# A nanobody against a lysine-rich loop of a mercury transport protein

A lysine, set in a loop between another lysine and a tyrosine, marks this site on the periplasmic component of a mercuric transport protein from Bacteroidota. The binder is a nanobody of 118 residues, numbered sequentially along its chain. Every structure and binding outcome here is a computer prediction, not a measurement.

Target sequence: MKFRTLVLLATLFLGTLNLLAQGKTEKFKVYGNCGMCENRIEKAAKSIDGVSMADWDKSTEMLEVSFNSGKTNVDAIQRAIVKVGHDTKKYKADDKTYEGLPGCCKYERPEE

Starting nanobody: QVQLVESGGGLVQAGGSLRLSCAASRSISRIRVMGWYRQAPGKQRELVADILSDGDAGYADSVKGRFTIARDNAKNTAYLQMNSLKPEDTAVYYCNAYIWSRGPIELWGQGTQVTVSS

Here is the predicted structure of the unmutated complex.
């Protein structure tokens, strides 16, 4: 009985150590104009499980994200952002969703 | 109808190399992004590498330094050179193209198996 209990505790302990080693911080461009864009973009990024911080800079249009790389990645975060109407360098938001943005959020979209 | 035609998969020993190719079936001047995703059994599909029309390329951390992506815009073709292959690279590799014209269009190839034996 003692050996079975010790083995179970050891396996649980080892499992938890691996989870803690996966944090990453990345930056990528997200198109937008104003403070309402900032809130929308950051909210969309933070809605993804595993994102702990999102900070979009209006002047540079760069989003900085911190996330658990075991749960998510930059590709998934970009796809979530385009679903709320903001283009990235790689992905284009659906035209209807973009056209539904508040007027101040309607930036000049990149071509092609 | 545009389709993606993939080639270059197969069986290889660990440490070996493969070159994947992906071509659009007809010319489209608006292919923004070409690249590959991969899916191993029991795992989620993950981005391996992509390249924008301006040559800007990105890589997953697990393949950085071993894989190189390139594209020929005139031929609407992308290439993935895979060097120093590991058993962990074993997966079905899917070509992907992302087109911005008249709203976003995403195209997927049928997939090609890459198997790396130890």
């Amino acid at each position: 009985m003692k050996f079975r209990t010790l083995v179970l505790l050891a396996t649980l302990f080892l499992g938890t150590l691996n989870l803690l080693a996966q944090g990453k911080t990345e930056k990528f461009k997200v198109y937008g104009n104003c403070g309402m864009c900032e809130n929308r973009i950051e909210k969309a990024a933070k809605s993804i499980d595993g994102v702990s911080m999102a900070d979009w800079d209006k002047s540079t249009e760069m989003l900085e994200v911190s996330f658990n790389s075991g749960k998510t990645n930059v590709d998934a975060i970009q796809r979530a952002i385009v679903k709320v109407g903001h283009d990235t360098k790689k992905y284009k938001a659906d035209d209807k969703t973009y056209e539904g943005l508040p007027g101040c959020c309607k930036y000049e979209r990149p071509e092609e | 109808q545009v389709q993606l035609v993939e080639s270059g998969g197969g069986l290889v020993q660990a440490g070996g190399s493969l070159r994947l190719s992906c071509a659009a079936s007809r010319s489209i001047s608006r292919i923004r992004v070409m690249g590959w995703y991969r899916q191993a059994p029991g795992k989620q599909r993950e981005l391996v590498a992509d390249i924008l029309s301006d040559g800007d390329a990105g890589y997953a951390d697990s393949v950085k330094g071993r894989f190189t992506i390139a594209r020929d815009n005139a031929k609407n073709t992308a290439y993935l050179q895979m060097n120093s292959l590991k058993p962990e690279d074993t997966a079905v590799y899917y070509c992907n193209a992302y087109i911005w014209s008249r709203g976003p269009i995403e195209l997927w190839g049928q997939g090609t198996q890459v198997t790396v034996s130890s």

That lysine is the target's K90. At the start, the binder's D50 forms a salt bridge with it, while V33 and W100 lie against it. Farther out, the binder's Y37 and L47 meet target D75, and its D61 pairs with target K24. All mutations are in the binder, and each variant is built from, and compared with, the best design so far.

## The binding loops around K89 to K92

Problem. What does R102E, a charge reversal in CDR3, do?

Solution. It gives a predicted gain and is carried forward. The arginine only grazes target D95, and the glutamate grazes K92 and D95. A more favorable charge near K92 is conceivable, but such faint contacts explain little.

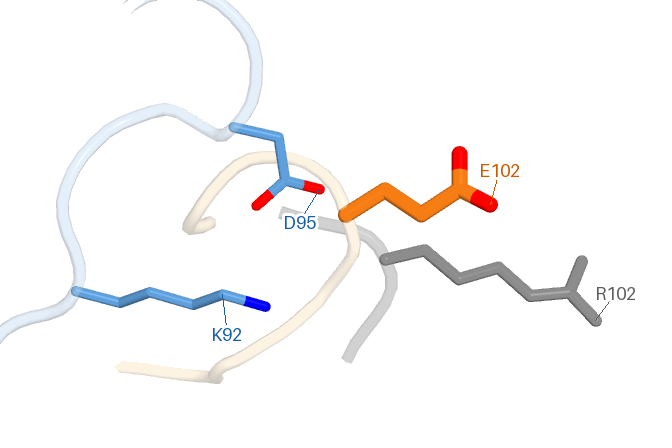
R102E near target K92 and D95, with the old side chain gray, the new one orange and the target's residues blue. Only one of the repeated predictions is pictured each time, with dashes for its possible hydrogen bonds; the text follows the consensus of the predictions, so the two can differ.

Problem. How does R30W+D56P, in CDR1 and CDR2, fare?

Solution. The predicted loss is large, and no reliable pose emerges. Binder R30 only brushes target E112, whereas D56 has a salt bridge with target K89. Proline removes that charge and restricts the backbone, and tryptophan adds bulk, but their effects cannot be separated.

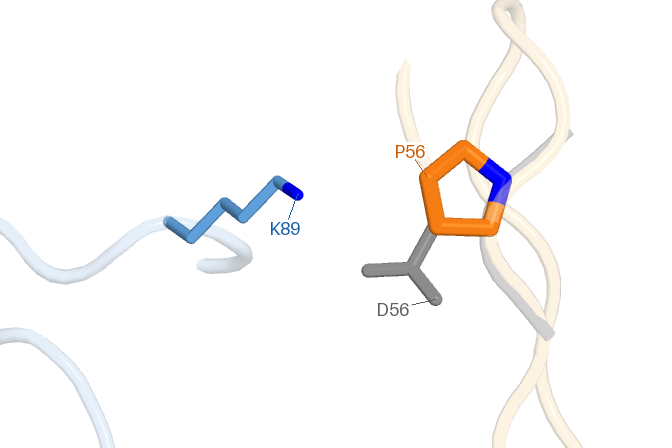
D56P beside target K89, laid onto the earlier design's pose.

Problem. What follows from Y98V in CDR3?

Solution. A predicted loss follows. The tyrosine rests on target Y91 and hydrogen-bonds to the backbone of K92, while valine keeps only the Y91 contact. Binder L52 also leaves target K90. New contacts from binder R30, R32 and W100 apparently do not make up for the short side chain.

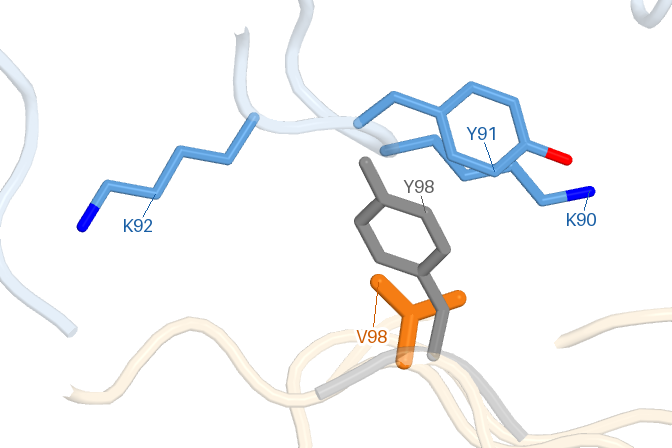
Y98V with target K90, Y91 and K92.

Problem. Does the interface accept R32W+P104Y, in CDR1 and CDR3?

Solution. This pair brings a large predicted loss and cannot be placed with confidence. Binder R32 normally hydrogen-bonds to the backbone of target K89, and P104 skims target K92, A93 and D94. Either new ring might crowd the interface or reshape its loop.

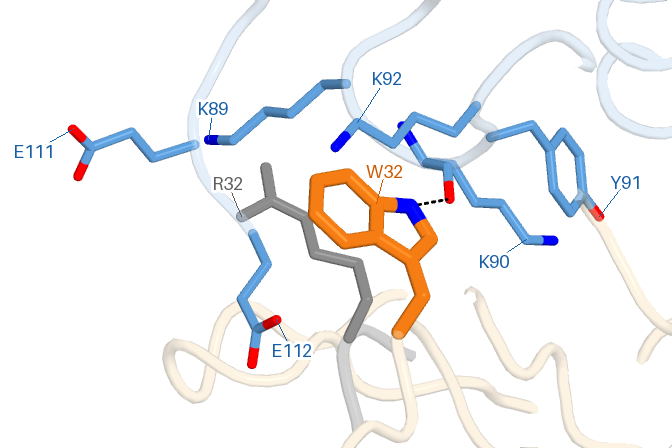
R32W with target K89 to K92, E111 and E112.

Problem. What is the effect of L52Y+Y98L, in CDR2 and CDR3?

Solution. The result is a predicted gain, and both mutations join R102E in the best design so far. Y52 covers target K89 and K90, as leucine does. L98 gives up the hydrogen bond to target K92 but lies against both K90 and Y91. Binder W100 gains a backbone hydrogen bond to K92 and P104 settles on target D94, while the D54 salt bridge to K89 and the W100 contact with E111 disappear. Lysine's long hydrocarbon stem suits rings and aliphatic groups, so a better fit around K90 is plausible, though neither mutation can take the credit alone.

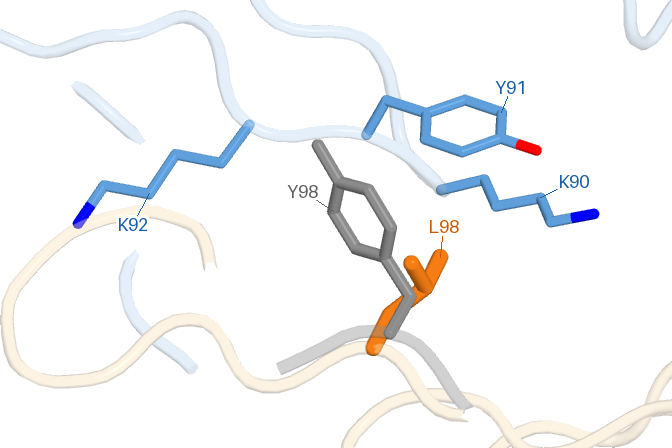
Y98L with target K90, Y91 and K92.

## CDR3 and its neighboring loops

Problem. How does the design respond to I99D+S101D in CDR3?

Solution. It shows a predicted loss. Position 99 has no lasting target contact with either residue. S101 makes a backbone hydrogen bond to target E112, whereas D101 puts a negative charge near that glutamate. Repulsion may contribute, and the binder also loses W100's backbone bond to target K92 and P104's contact with D94.

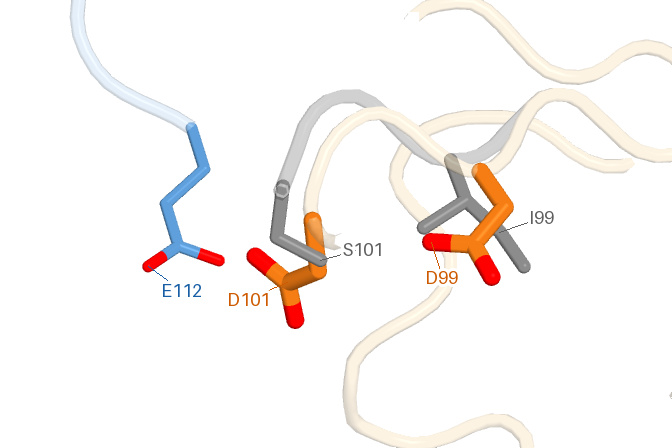
I99D+S101D with target E112.

Problem. What happens with R32L+Y52R, in CDR1 and CDR2?

Solution. A large loss is predicted, with no dependable pose. Leucine cannot offer R32's side-chain hydrogen bonding to the target K89 backbone, and arginine at 52 would bring positive charge to target K89 and K90. Either could be responsible.

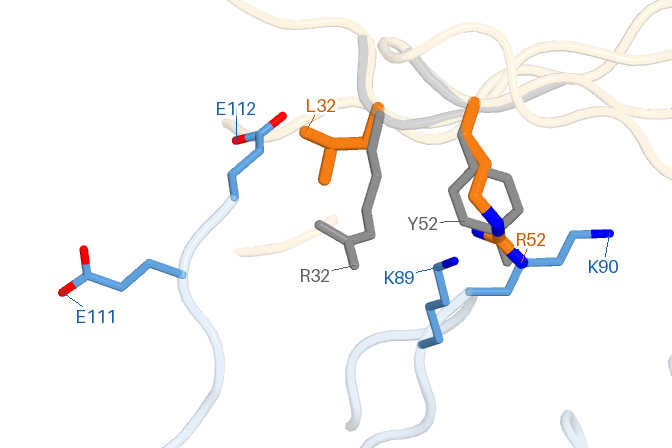
R32L+Y52R with target K89, K90, E111 and E112, laid onto the earlier design's pose.

Problem. How much does G103S in CDR3 matter?

Solution. It causes a large predicted loss and leaves the pose uncertain. The glycine has only glancing contact with target K92 and D95, which does not explain the result. The loop may need a backbone shape that glycine adopts most easily.

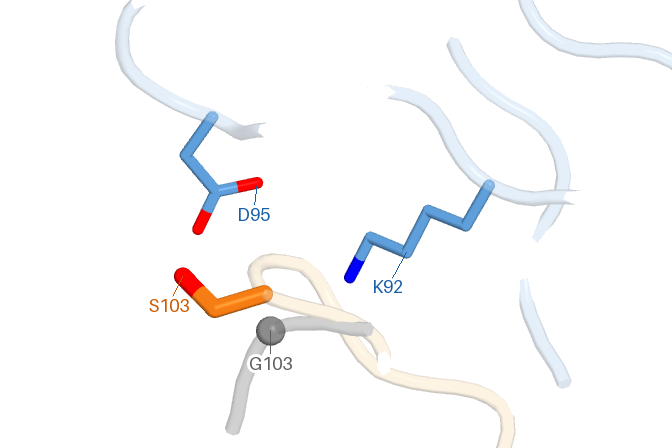
G103S near target K92 and D95, laid onto the earlier design's pose.

## The contacts at R79 and K89

Problem. What does E106S, late in CDR3, change?

Solution. Predicted binding suffers a large loss, and no convincing pose is found. E106 forms a salt bridge with R79 on a target helix. Serine is short and uncharged, so the result suggests that this pair helps anchor the nanobody.

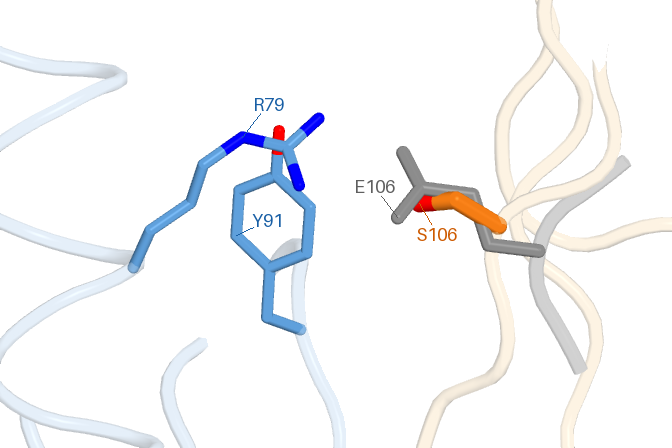
E106S with target R79 and Y91, laid onto the earlier design's pose.

Problem. And what about D56T in CDR2?

Solution. The prediction is essentially unchanged, and D56 stays. Threonine drops the salt bridge to target K89 and makes no stable contact of its own, while binder W100 regains target E111. This salt bridge seems dispensable, perhaps because water competes well for an exposed lysine tip.

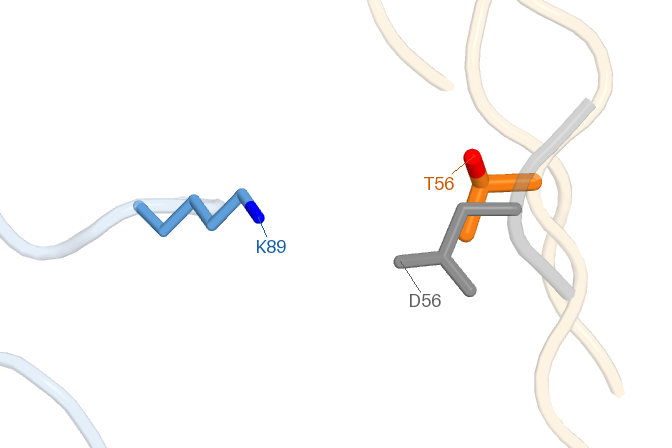
D56T beside target K89.

## The side chains flanking K90

Problem. How does Y52V in CDR2 compare?

Solution. It comes out as a large predicted loss. Tyrosine lies along target K89 and K90, but valine hardly reaches them. Binder D50 and D54 gain contacts with these lysines, while L47 leaves target D75. Valine is probably too short to cover the lysine stems.

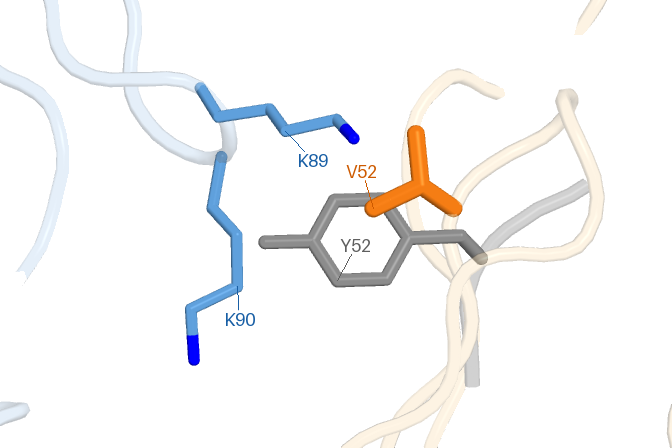
Y52V with target K89 and K90.

Problem. What comes of I31L+R32L in CDR1?

Solution. The outcome is a large predicted loss, without a trustworthy pose. I31 has no persistent target contact, so losing R32's hydrogen bond to the target K89 backbone is the more obvious suspect. Every variant replacing R32 fares badly, but each carries a second mutation.

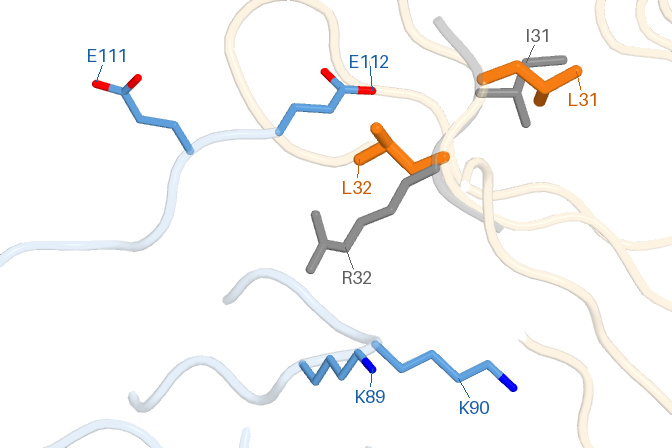
I31L+R32L with target K89, K90, E111 and E112, laid onto the earlier design's pose.

Problem. What does G103D do to CDR3?

Solution. It produces a large predicted loss, and the binder has no clear placement. Where glycine grazes target K92 and D95, aspartate would add charge near D94 and D95. Since neutral serine does similar damage, loop shape or space is the likelier shared cause.

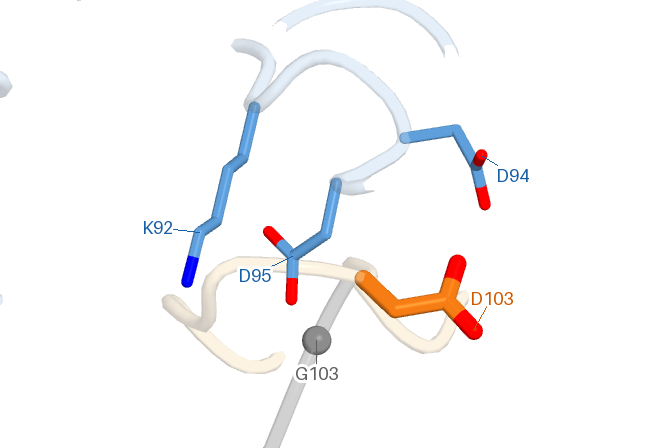
G103D with target K92, D94 and D95, laid onto the earlier design's pose.

Problem. How does W100Q in CDR3 turn out?

Solution. The predicted loss is large. Tryptophan contacts target K89 through K92, P110 and E112, and hydrogen-bonds to the K90 backbone and, through its own backbone, to K92. Glutamine retains only E112. Binder R32 shifts to the K90 backbone, close to the like charge of K92, and P104 loses K92. The broad indole ring appears to bridge the target's loop and tail as glutamine cannot.

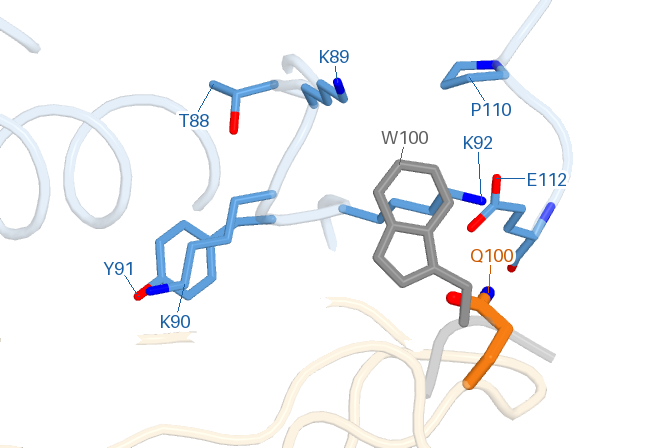
W100Q with target T88 to K92, P110 and E112.

Problem. What is expected from Y52N in CDR2?

Solution. A large predicted loss results, and the pose is unresolved. Asparagine is polar but lacks the surface that tyrosine presents to target K89 and K90, so polarity alone seems insufficient.

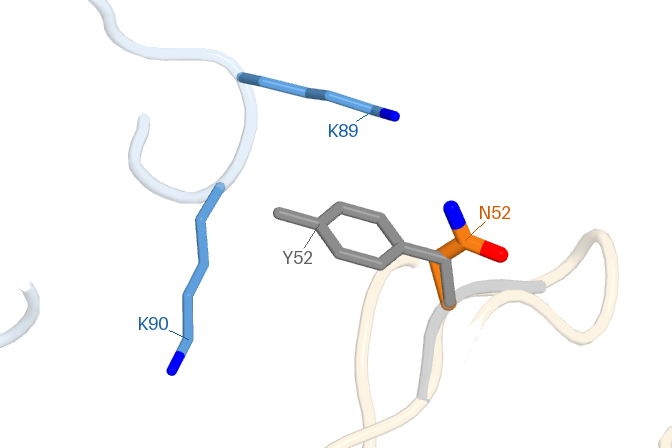
Y52N with target K89 and K90, laid onto the earlier design's pose.

Problem. And Y52F, which removes only the hydroxyl?

Solution. This too is a large predicted loss. Phenylalanine still lies on target K89 and K90, yet binder Y37 loses its hydrogen bond to target R79, L47 leaves D75 and P104 leaves D94. The hydroxyl may help hold the ring, and with it the binder, in position, although the local contacts do not establish this.

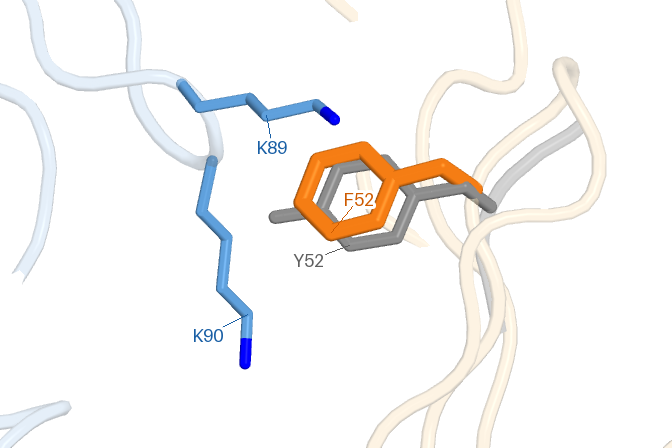
Y52F with target K89 and K90.

## The rim of the interface

Problem. What happens when E102R restores the original CDR3 residue?

Solution. There is a predicted gain, and R102 is carried forward. Neither side chain holds a target contact, so the contacts offer no explanation. The opposite swap also gives a gain in its earlier setting, which argues against a simple charge preference.

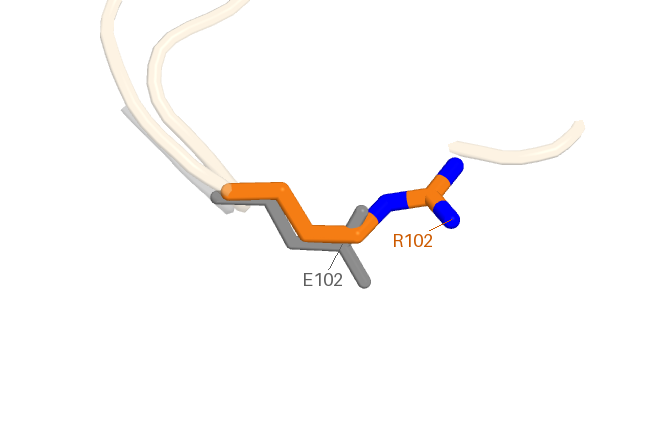
E102R, with no target residue close enough to be drawn.

Problem. How does D56F in CDR2 perform?

Solution. It registers a predicted loss. The salt bridge to target K89 gives way to a faint touch, and the backbone bond to target K92 passes from binder W100 to S101. Because threonine is tolerated, a bulky nonpolar ring with little to rest on is a likelier cause than the missing charge.

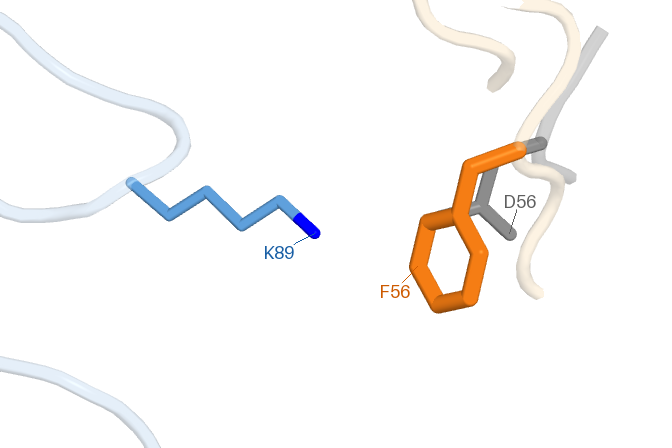
D56F beside target K89.

Problem. What does G103R bring to CDR3?

Solution. It brings a predicted loss, milder than with serine or aspartate, though from a different parent. Arginine grazes target D94 in place of glycine's K92 and D95. Binder R30 gains a salt bridge to target E112 and R102 meets D95, while S101 takes over W100's backbone bond to K92. Again, a side chain here may disturb the loop.

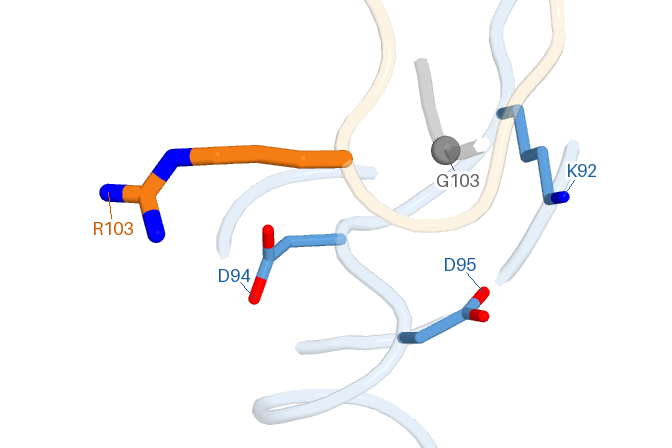
G103R with target K92, D94 and D95.

## What the target asks of a binder

The best design overall differs from the start by L52Y+Y98L, with position 102 back to arginine. Its predicted gain over the start is large, and its modelled interface is moderately confident.

Final nanobody: QVQLVESGGGLVQAGGSLRLSCAASRSISRIRVMGWYRQAPGKQRELVADIYSDGDAGYADSVKGRFTIARDNAKNTAYLQMNSLKPEDTAVYYCNALIWSRGPIELWGQGTQVTVSS

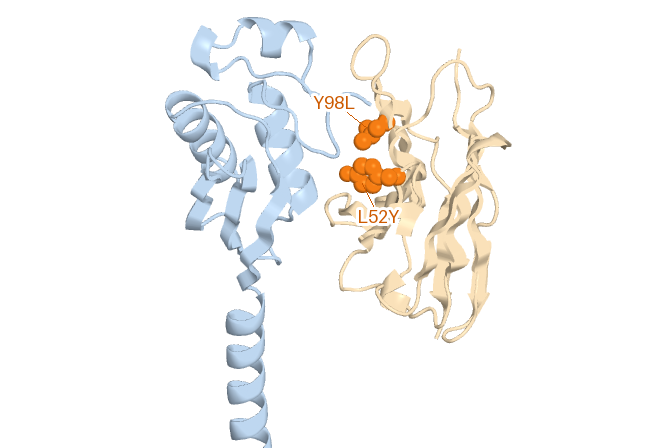
The final complex, with the target pale blue, the binder pale orange and the side chains that differ from the start as orange spheres.

The predictions favor a binder that encloses the stem of target K90 and bonds to the nearby backbone. Tryptophan at binder position 100 spans the target's loop and tail. Tyrosine at 52 covers K89 and K90 and, in the final model, hydrogen-bonds to the K90 backbone. Alongside it, leucine at 98 fits against K90 and Y91.

They also favor glutamate at 106 facing target R79, glycine at 103 and, less certainly, arginine at 32. Binder V33, Y37, L47, D50 and D61 supply further modelled contacts but are untested. Position 56 accepts aspartate or threonine, and 102 shows no consistent charge preference.

The changes to avoid, by these predictions, are shrinking W100 to glutamine, placing valine at 98, trading Y52 for valine, asparagine or even phenylalanine, removing the charge at 106, adding a side chain at 103 or a bulky ring at 56, and possibly setting an acid beside target E112.